# A nanobody against a DUF4911 protein, mutation by mutation

We start with a 121-residue nanobody that has no reliably predicted position on its target, a DUF4911 domain-containing protein from a Deltaproteobacteria bacterium. Every structure and every effect on binding here comes from a computer model's assessment of the interface, and none is measured.

Here is the target: MESTVQYYRVDRRQIGFLKFILEACDGIVTMSTVDAGLGLISLKIPPGCEGEVTGIMKDLQKDIFMEPFDFRSCCPNI

And here is the starting nanobody: QVQLQESGGGLVQAGGSLRLSCTYSGQISSNSVVGWFRQAPGKERETVATIRWSSGSTQYADAVKGRFTISRDNAKDTVYLEMNSLKPEDTAVYYCASIRYYSRGRIELNWGQGTQVTVSS

Backbone model:
Amino acid sequence: MESTVQYYRVDRRQIGFLKFILEACDGIVTMSTVDAGLGLISLKIPPGCEGEVTGIMKDLQKDIFMEPFDFRSCCPNI
Amino acid sequence: QVQLQESGGGLVQAGGSLRLSCTYSGQISSNSVVGWFRQAPGKERETVATIRWSSGSTQYADAVKGRFTISRDNAKDTVYLEMNSLKPEDTAVYYCASIRYYSRGRIELNWGQGTQVTVSS
Repeated sequence: MESTVQYYRVDRRQIGFLKFILEACDGIVTMSTVDAGLGLISLKIPPGCEGEVTGIMKDLQKDIFMEPFDFRSCCPNI
Repeated sequence: QVQLQESGGGLVQAGGSLRLSCTYSGQISSNSVVGWFRQAPGKERETVATIRWSSGSTQYADAVKGRFTISRDNAKDTVYLEMNSLKPEDTAVYYCASIRYYSRGRIELNWGQGTQVTVSS
């Protein structure tokens, strides 16, 4: 029942375009910029939408440089 | 596969107007968003205006609200951008794009080739 948060590092020049694409999907994801200089973004995903969002990000990776960011390592400069 | 072709760009004085056209081939599904985007050298790509295909609902960037209008003419397979009160900061390559959402969490992104708009002061 709780939202999932996923993090990505992206080409920082593409953050605005990426936000538009994801938010055009009618509420299955909310993007926030965590650190614009590092290209670090977060995705807040409602329950049950995780597979859909993952598929969209995989397709976008063909056009936009991005990589998942693993917060388990604790990033001191974030 | 949807193919998109922009036209109507050019040089215009500040305060002037241009109308961009985006002709498309193939079928745009109701699950699509179509829009205009722009990119100046060294800057990020930014959204200008979009239209949701299912509803006709439009959205605009704050920087262009009240000056630009997106519309479509399905009989001509064309999406337009009417640009009024142009400013030098509107100078960019303008791209038409379609974004199709598939039900299995896939997305298809198709870009046009771009048309240059230059606004002189």

Numbering runs sequentially along each chain, with no antibody scheme.

## Round 1: I to V at position 107

We shorten this CDR3 residue by one carbon, and predicted binding is essentially unchanged. Neither version docks convincingly, so we have no contacts to compare and keep the starting design.

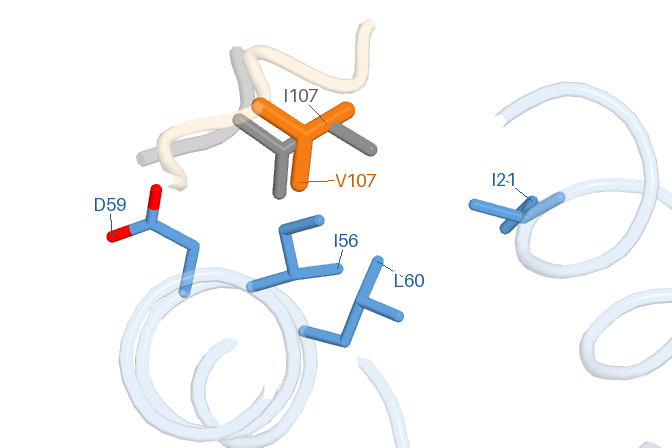
I to V at position 107, with the old side chain in gray, the new in orange, and target I21, I56, D59 and L60 in blue. Each close-up shows one of several predicted models, with close polar atoms joined by dashes; some don't hold up in repeat predictions, and the text doesn't count them.

## Round 2: I to V at position 99, R to S at position 104

These two CDR3 mutations give a better predicted binder, which becomes the running best. The nanobody now finds a definite seat, with V99 against a hydrophobic helical patch formed by target F20, I21 and A24. Its S104 makes no lasting contact. The smaller valine may let the surfaces meet, although removing the arginine could also matter.

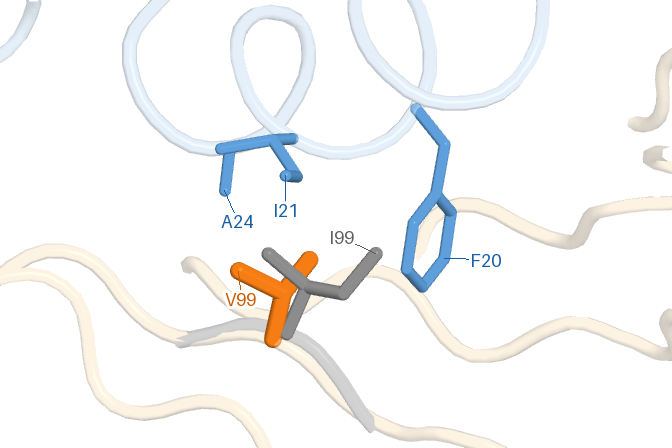
I to V at position 99 beside target F20, I21 and A24, with the old binder superimposed on the new pose.

## Round 3: T to M at position 50, Y to L at position 101

With methionine in CDR2 and leucine in CDR3, predicted binding is sharply reduced. The binder's T50 rests against target F20, while its Y101 lies against C25, I28, E52 and I56 and hydrogen-bonds to E52. The variant has no dependable placement. Leucine cannot supply that bond, and methionine may crowd F20, so either could be responsible.

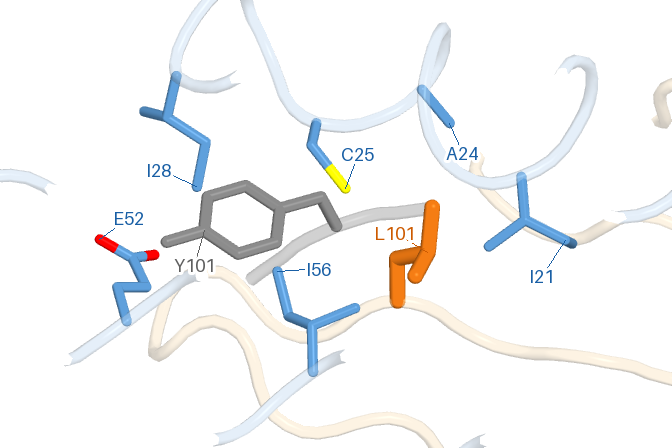
Y to L at position 101 among target I21, A24, C25, I28, E52 and I56.

## Round 4: V to W at position 33

Put tryptophan at this CDR1 position and the modelled interface deteriorates badly. The valine nestles against target F20, E23 and A24, whereas the variant no longer settles into place. A double ring is probably too large to fit so close to the helix.

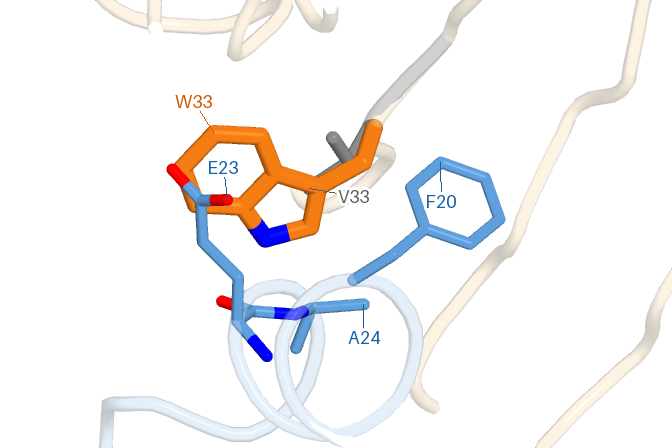
V to W at position 33, overlaid on the earlier pose beside target F20, E23 and A24.

## Round 5: V to L at position 99, S to T at position 103

Adding a carbon to each of these CDR3 residues makes a much poorer predicted binder. In the running best, V99 fits against target F20, I21 and A24, and S103 only grazes E52. After the mutations, docking becomes uncertain. Crowding by leucine seems likely, but we cannot separate it from the threonine's effect.

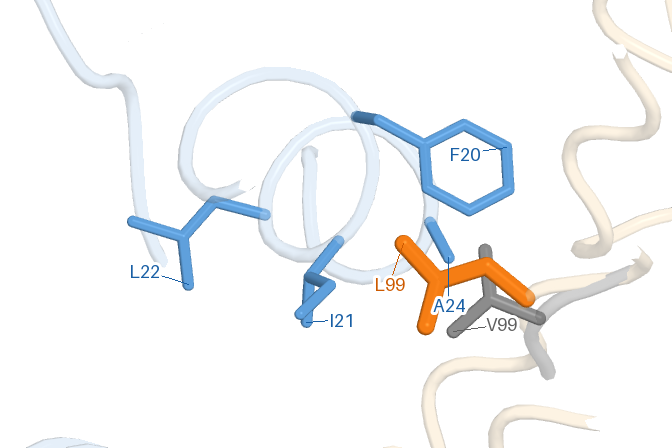
V to L at position 99, overlaid on the earlier pose beside target F20, I21, L22 and A24.

## Round 6: V to L at position 34, I to V at position 107

A CDR1 side chain grows, a CDR3 side chain shrinks, and predicted binding falls steeply. The binder's V34 brushes target F20 and its I107 leans on I21 and I56, but the variant has no clear position. Valine at 107 made little difference in round 1, perhaps because there was no settled interface to lose.

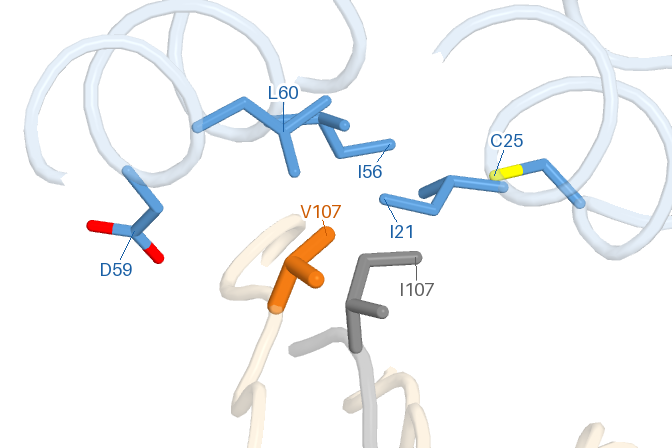
I to V at position 107 near target I21, C25, I56, D59 and L60.

## Round 7: N to F at position 31, R to W at position 100

Aromatic rings enter CDR1 and CDR3, and the modelled interface deteriorates severely. Both original residues only skim target A24, and with the rings in place the nanobody cannot be positioned reliably. Such light contacts explain little, though the loops may change shape.

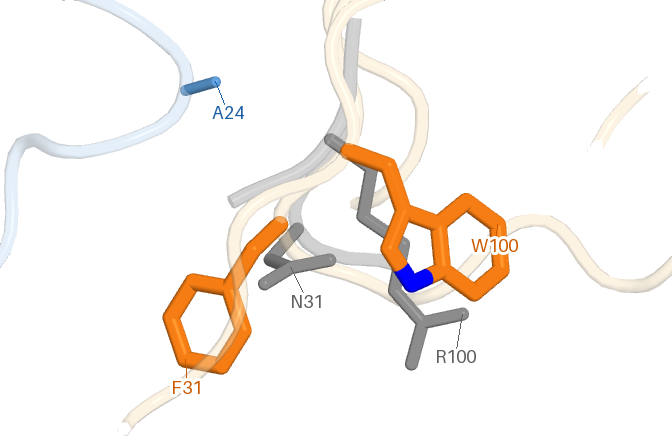
N to F at position 31 and R to W at position 100 near target A24.

## Round 8: G to Y at position 35, V to I at position 99

Tyrosine in CDR1, with isoleucine restored in CDR3, yields a far poorer predicted binder. The binder's G35 lies just within reach of target F20, which V99 also contacts. Enlarging both leaves the docking unresolved, plausibly because the space for that ring fills up.

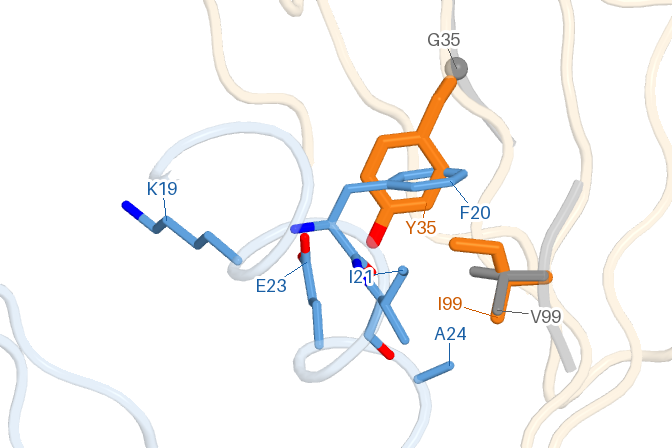
G to Y at position 35 and V to I at position 99, overlaid on the earlier pose beside target K19, F20, I21, E23 and A24.

## Round 9: S to M at position 103

Predicted binding is reduced by this lone CDR3 mutation. The serine has only a glancing contact with target E52, yet with methionine the placement becomes unreliable. A long, nonpolar side chain may suit this acidic edge poorly. The round 2 design remains our running best.

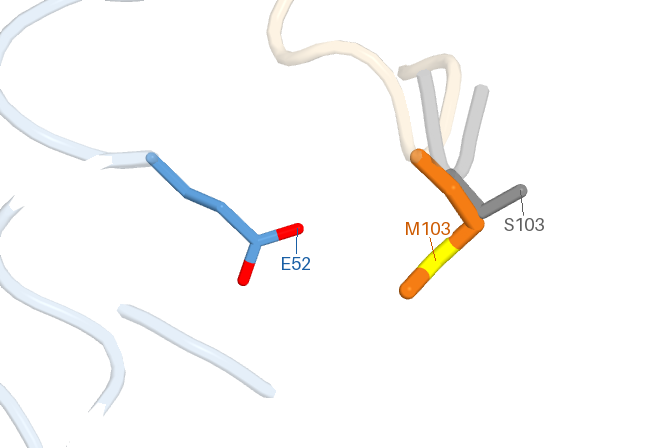
S to M at position 103 near target E52.

## Round 10: R to K at position 52

We exchange one positive residue for another in CDR2, and predicted binding is greatly improved. The arginine lies against target E23, hydrogen-bonds to its backbone, and forms salt bridges with E23 and D26. Lysine keeps just the backbone bond and the D26 bridge. Elsewhere, the binder's Y101 loses its packing against E52.

Lost contacts do not explain a gain, although the slimmer lysine may fit more easily. We carry K52 forward.

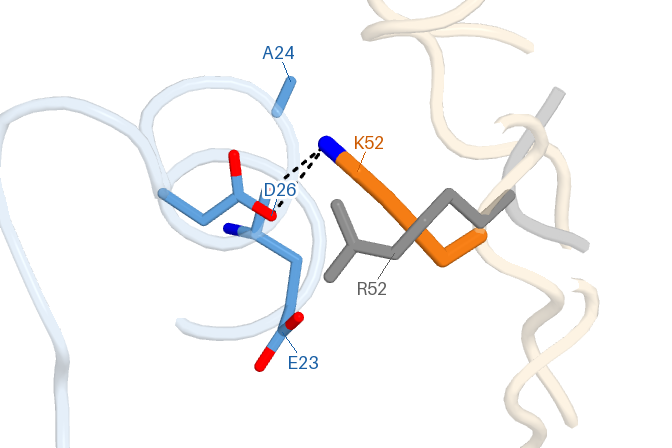
R to K at position 52 beside target E23, A24 and D26.

## Round 11: N to M at position 31, K to M at position 52

Methionines in CDR1 and CDR2 make this a much poorer predicted binder, with no settled orientation. The binder's N31 hardly reaches target A24, so suspicion falls on position 52, where methionine can neither pair with D26 nor hydrogen-bond to the E23 backbone. Still, both mutations may contribute.

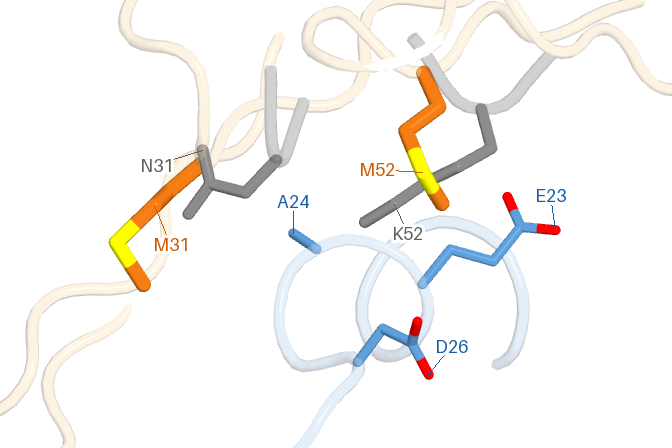
N to M at position 31 and K to M at position 52 near target E23, A24 and D26.

## Round 12: V to I at position 34, R to M at position 100

With isoleucine in CDR1 and methionine in CDR3, the modelled interface deteriorates sharply. Binder residue 34 still just brushes target F20, and residue 100 has no persistent contact before or after. The binder's I107 even gains contact with C25 and I56, so the contacts leave this loss unexplained.

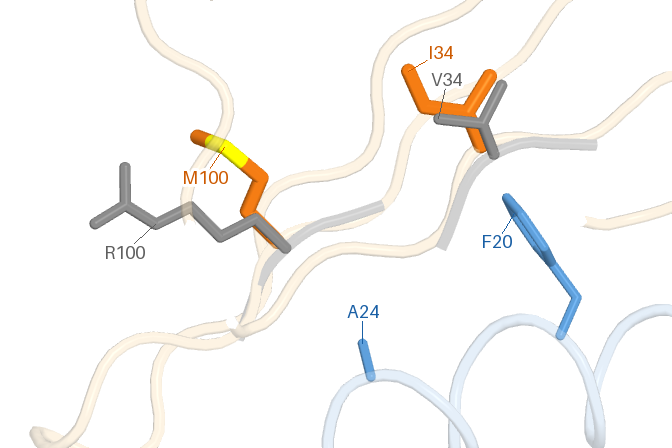
V to I at position 34 and R to M at position 100 near target F20 and A24.

## Round 13: V to K at position 33, V to F at position 34

Replacing these neighbouring CDR1 valines greatly reduces predicted binding. The binder's K33 gains a salt bridge to target E23 but loses A24, while F34 remains marginal to F20. In CDR3, the G105 backbone bonds to target E52, and I107 reaches C25 and I56. However, CDR2 loses its hydrogen bonds from K52 to the E23 backbone and from Q59 to K19. The new charge pair may come at the expense of the existing polar network.

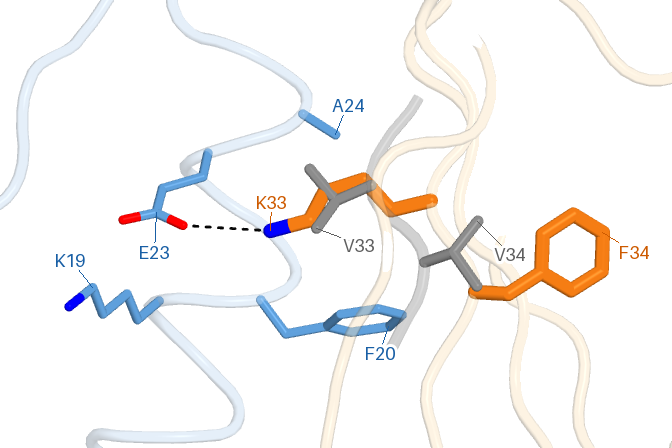
V to K at position 33 and V to F at position 34 beside target K19, F20, E23 and A24.

## Round 14: N to S at position 31, V to I at position 99

Serine in CDR1 and isoleucine in CDR3 give a far poorer predicted binder. The arrangement that holds V99 against target F20, I21 and A24, with N31 at the fringe, is no longer predicted with confidence. Every design with isoleucine or leucine at 99 shares this uncertainty, suggesting a tight size limit, though that position never changes alone.

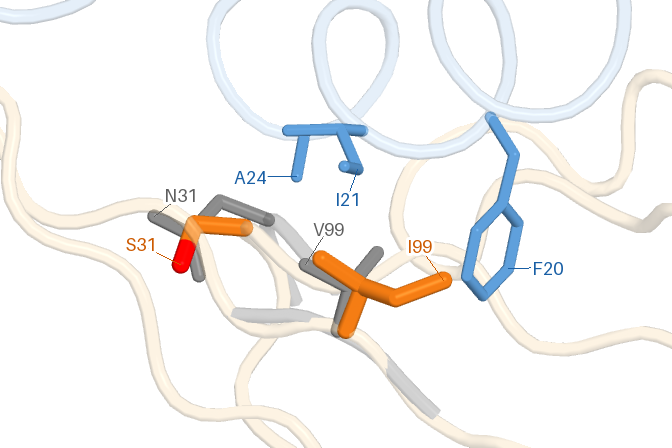
N to S at position 31 and V to I at position 99, overlaid on the earlier pose beside target F20, I21 and A24.

## Round 15: N to F at position 31

This time the CDR1 phenylalanine comes alone, and predicted binding is reduced. Like asparagine, it merely skims target A24. In the binder's framework, E44 gains a salt bridge to R13, while T47 loses its contact with G16 and its hydrogen bond to the F17 backbone. Those distant changes hint that the whole nanobody shifts.

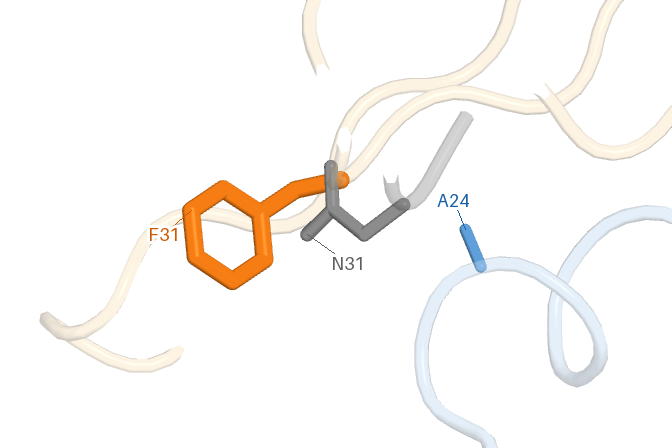
N to F at position 31 near target A24.

## Round 16: N to G at position 31, K to R at position 52

The modelled interface deteriorates when glycine enters CDR1 and arginine returns to CDR2. The binder's G31 stays peripheral to target A24, R52 recovers its packing and salt bridge with E23, and E44 pairs with R13. As in round 10, the design with extra salt bridges fares worse, although here glycine may share the blame.

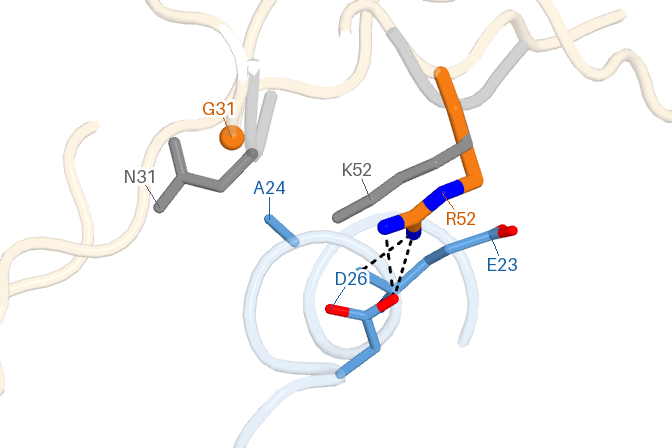
N to G at position 31 and K to R at position 52 near target E23, A24 and D26.

## Round 17: L to Y at position 109

Tyrosine late in CDR3 makes a much poorer predicted binder. Leucine sits against target F17 and F20. Tyrosine keeps F17, reaches I21 and hydrogen-bonds to D63, but gives up F20. The binder's T50, Y101 and I107 gain contacts, while T47 loses its hold on G16 and F17. The gains apparently cannot offset what is lost along that helix.

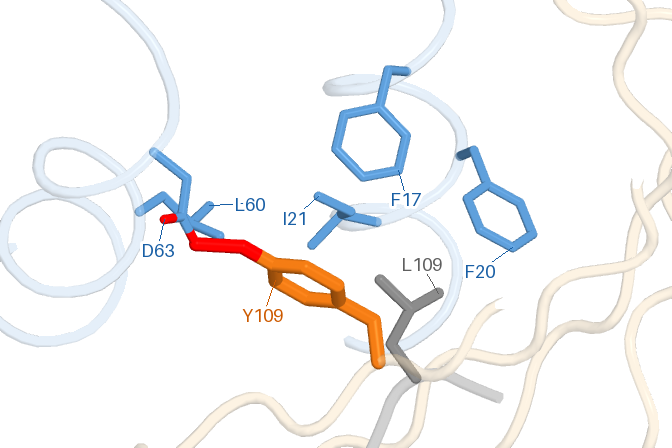
L to Y at position 109 among target F17, F20, I21, L60 and D63.

## Round 18: L to V at position 109

With valine at the same position, predicted binding is strongly reduced, and no convincing docking remains. Valine is probably too short to span target F17 and F20. Taken with the tyrosine result, this suggests that leucine's shape matters as well as its hydrophobicity.

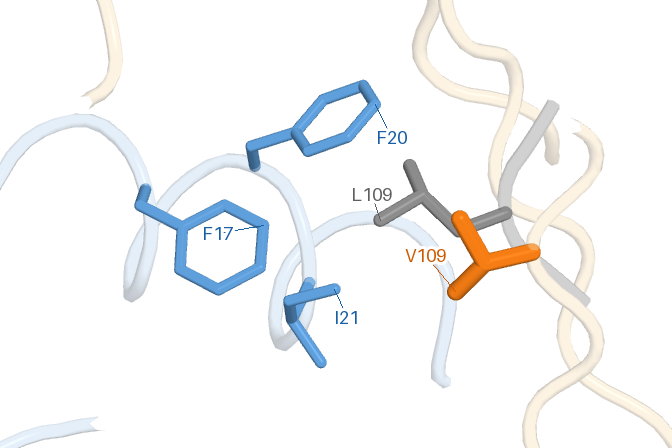
L to V at position 109 beside target F17, F20 and I21.

## Round 19: S to G at position 103, I to L at position 107

Glycine and leucine enter CDR3, and the modelled interface improves, giving a new running best. The binder's G103 still only grazes target E52, and L107 meets I21 as isoleucine did. The gains lie nearby: Y101 again rests against E52, and the S104 backbone now hydrogen-bonds to it. Glycine's flexibility may let the loop turn toward E52, or leucine may reseat it.

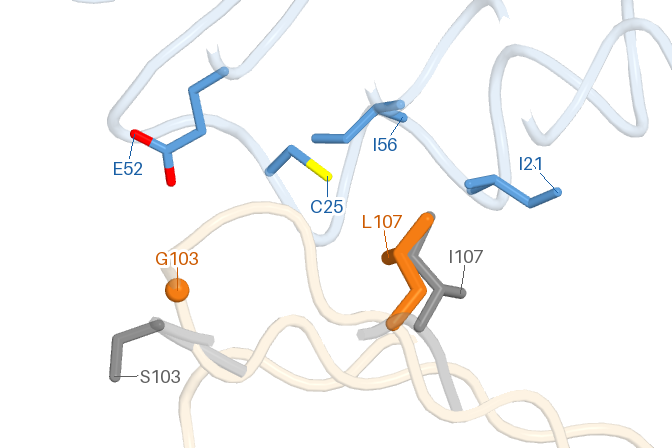
S to G at position 103 and I to L at position 107 near target I21, C25, E52 and I56.

## What this target wants from a binder

The round 19 design is the best overall, carrying K52, V99, G103, S104 and L107. It is a far better predicted binder than the start, though confidence in its interface is only moderate.

Here is its sequence: QVQLQESGGGLVQAGGSLRLSCTYSGQISSNSVVGWFRQAPGKERETVATIKWSSGSTQYADAVKGRFTISRDNAKDTVYLEMNSLKPEDTAVYYCASVRYYGSGRLELNWGQGTQVTVSS

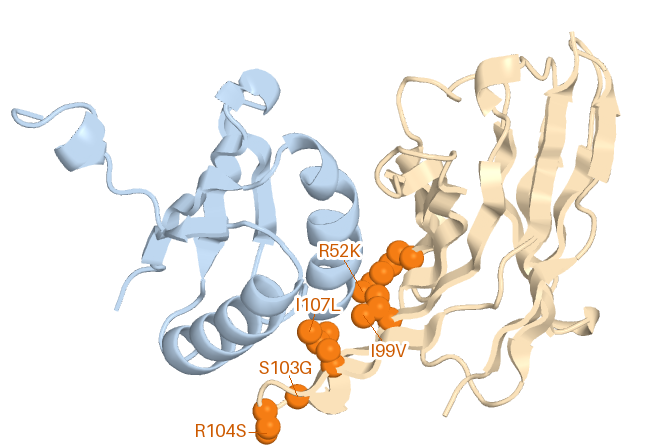
The final complex, with the target in pale blue, the binder in pale orange, and side chains that differ from the start as orange spheres.

The predictions favor a closely fitted hydrophobic surface around target F17, F20, I21 and A24. Compact binder residues, V33, T50, A97 and V99, surround F20. The binder's L109 and framework F37 span both phenylalanines, with W111 against F17 and L107 against I21.

Around that core, they favor well-placed polar groups: lysine at 52 for target D26 and the E23 backbone, glutamine at 59 for K19 and E23, and threonine at 47 for the G16 and F17 backbone. In CDR3, tyrosine at 101 offers a ring to target C25, I28 and I56, and joins the loop's backbone in bonding to E52.

They disfavor bulk at binder position 33, phenylalanine at 31, methionine at 103, and tyrosine or valine at 109. Paired mutations also caution against enlarging 34, 35, 50 or 99, and against replacing R100 or removing the charge at 52. On this target, predicted binding seems to depend more on a close fit to the helix than on collecting extra contacts.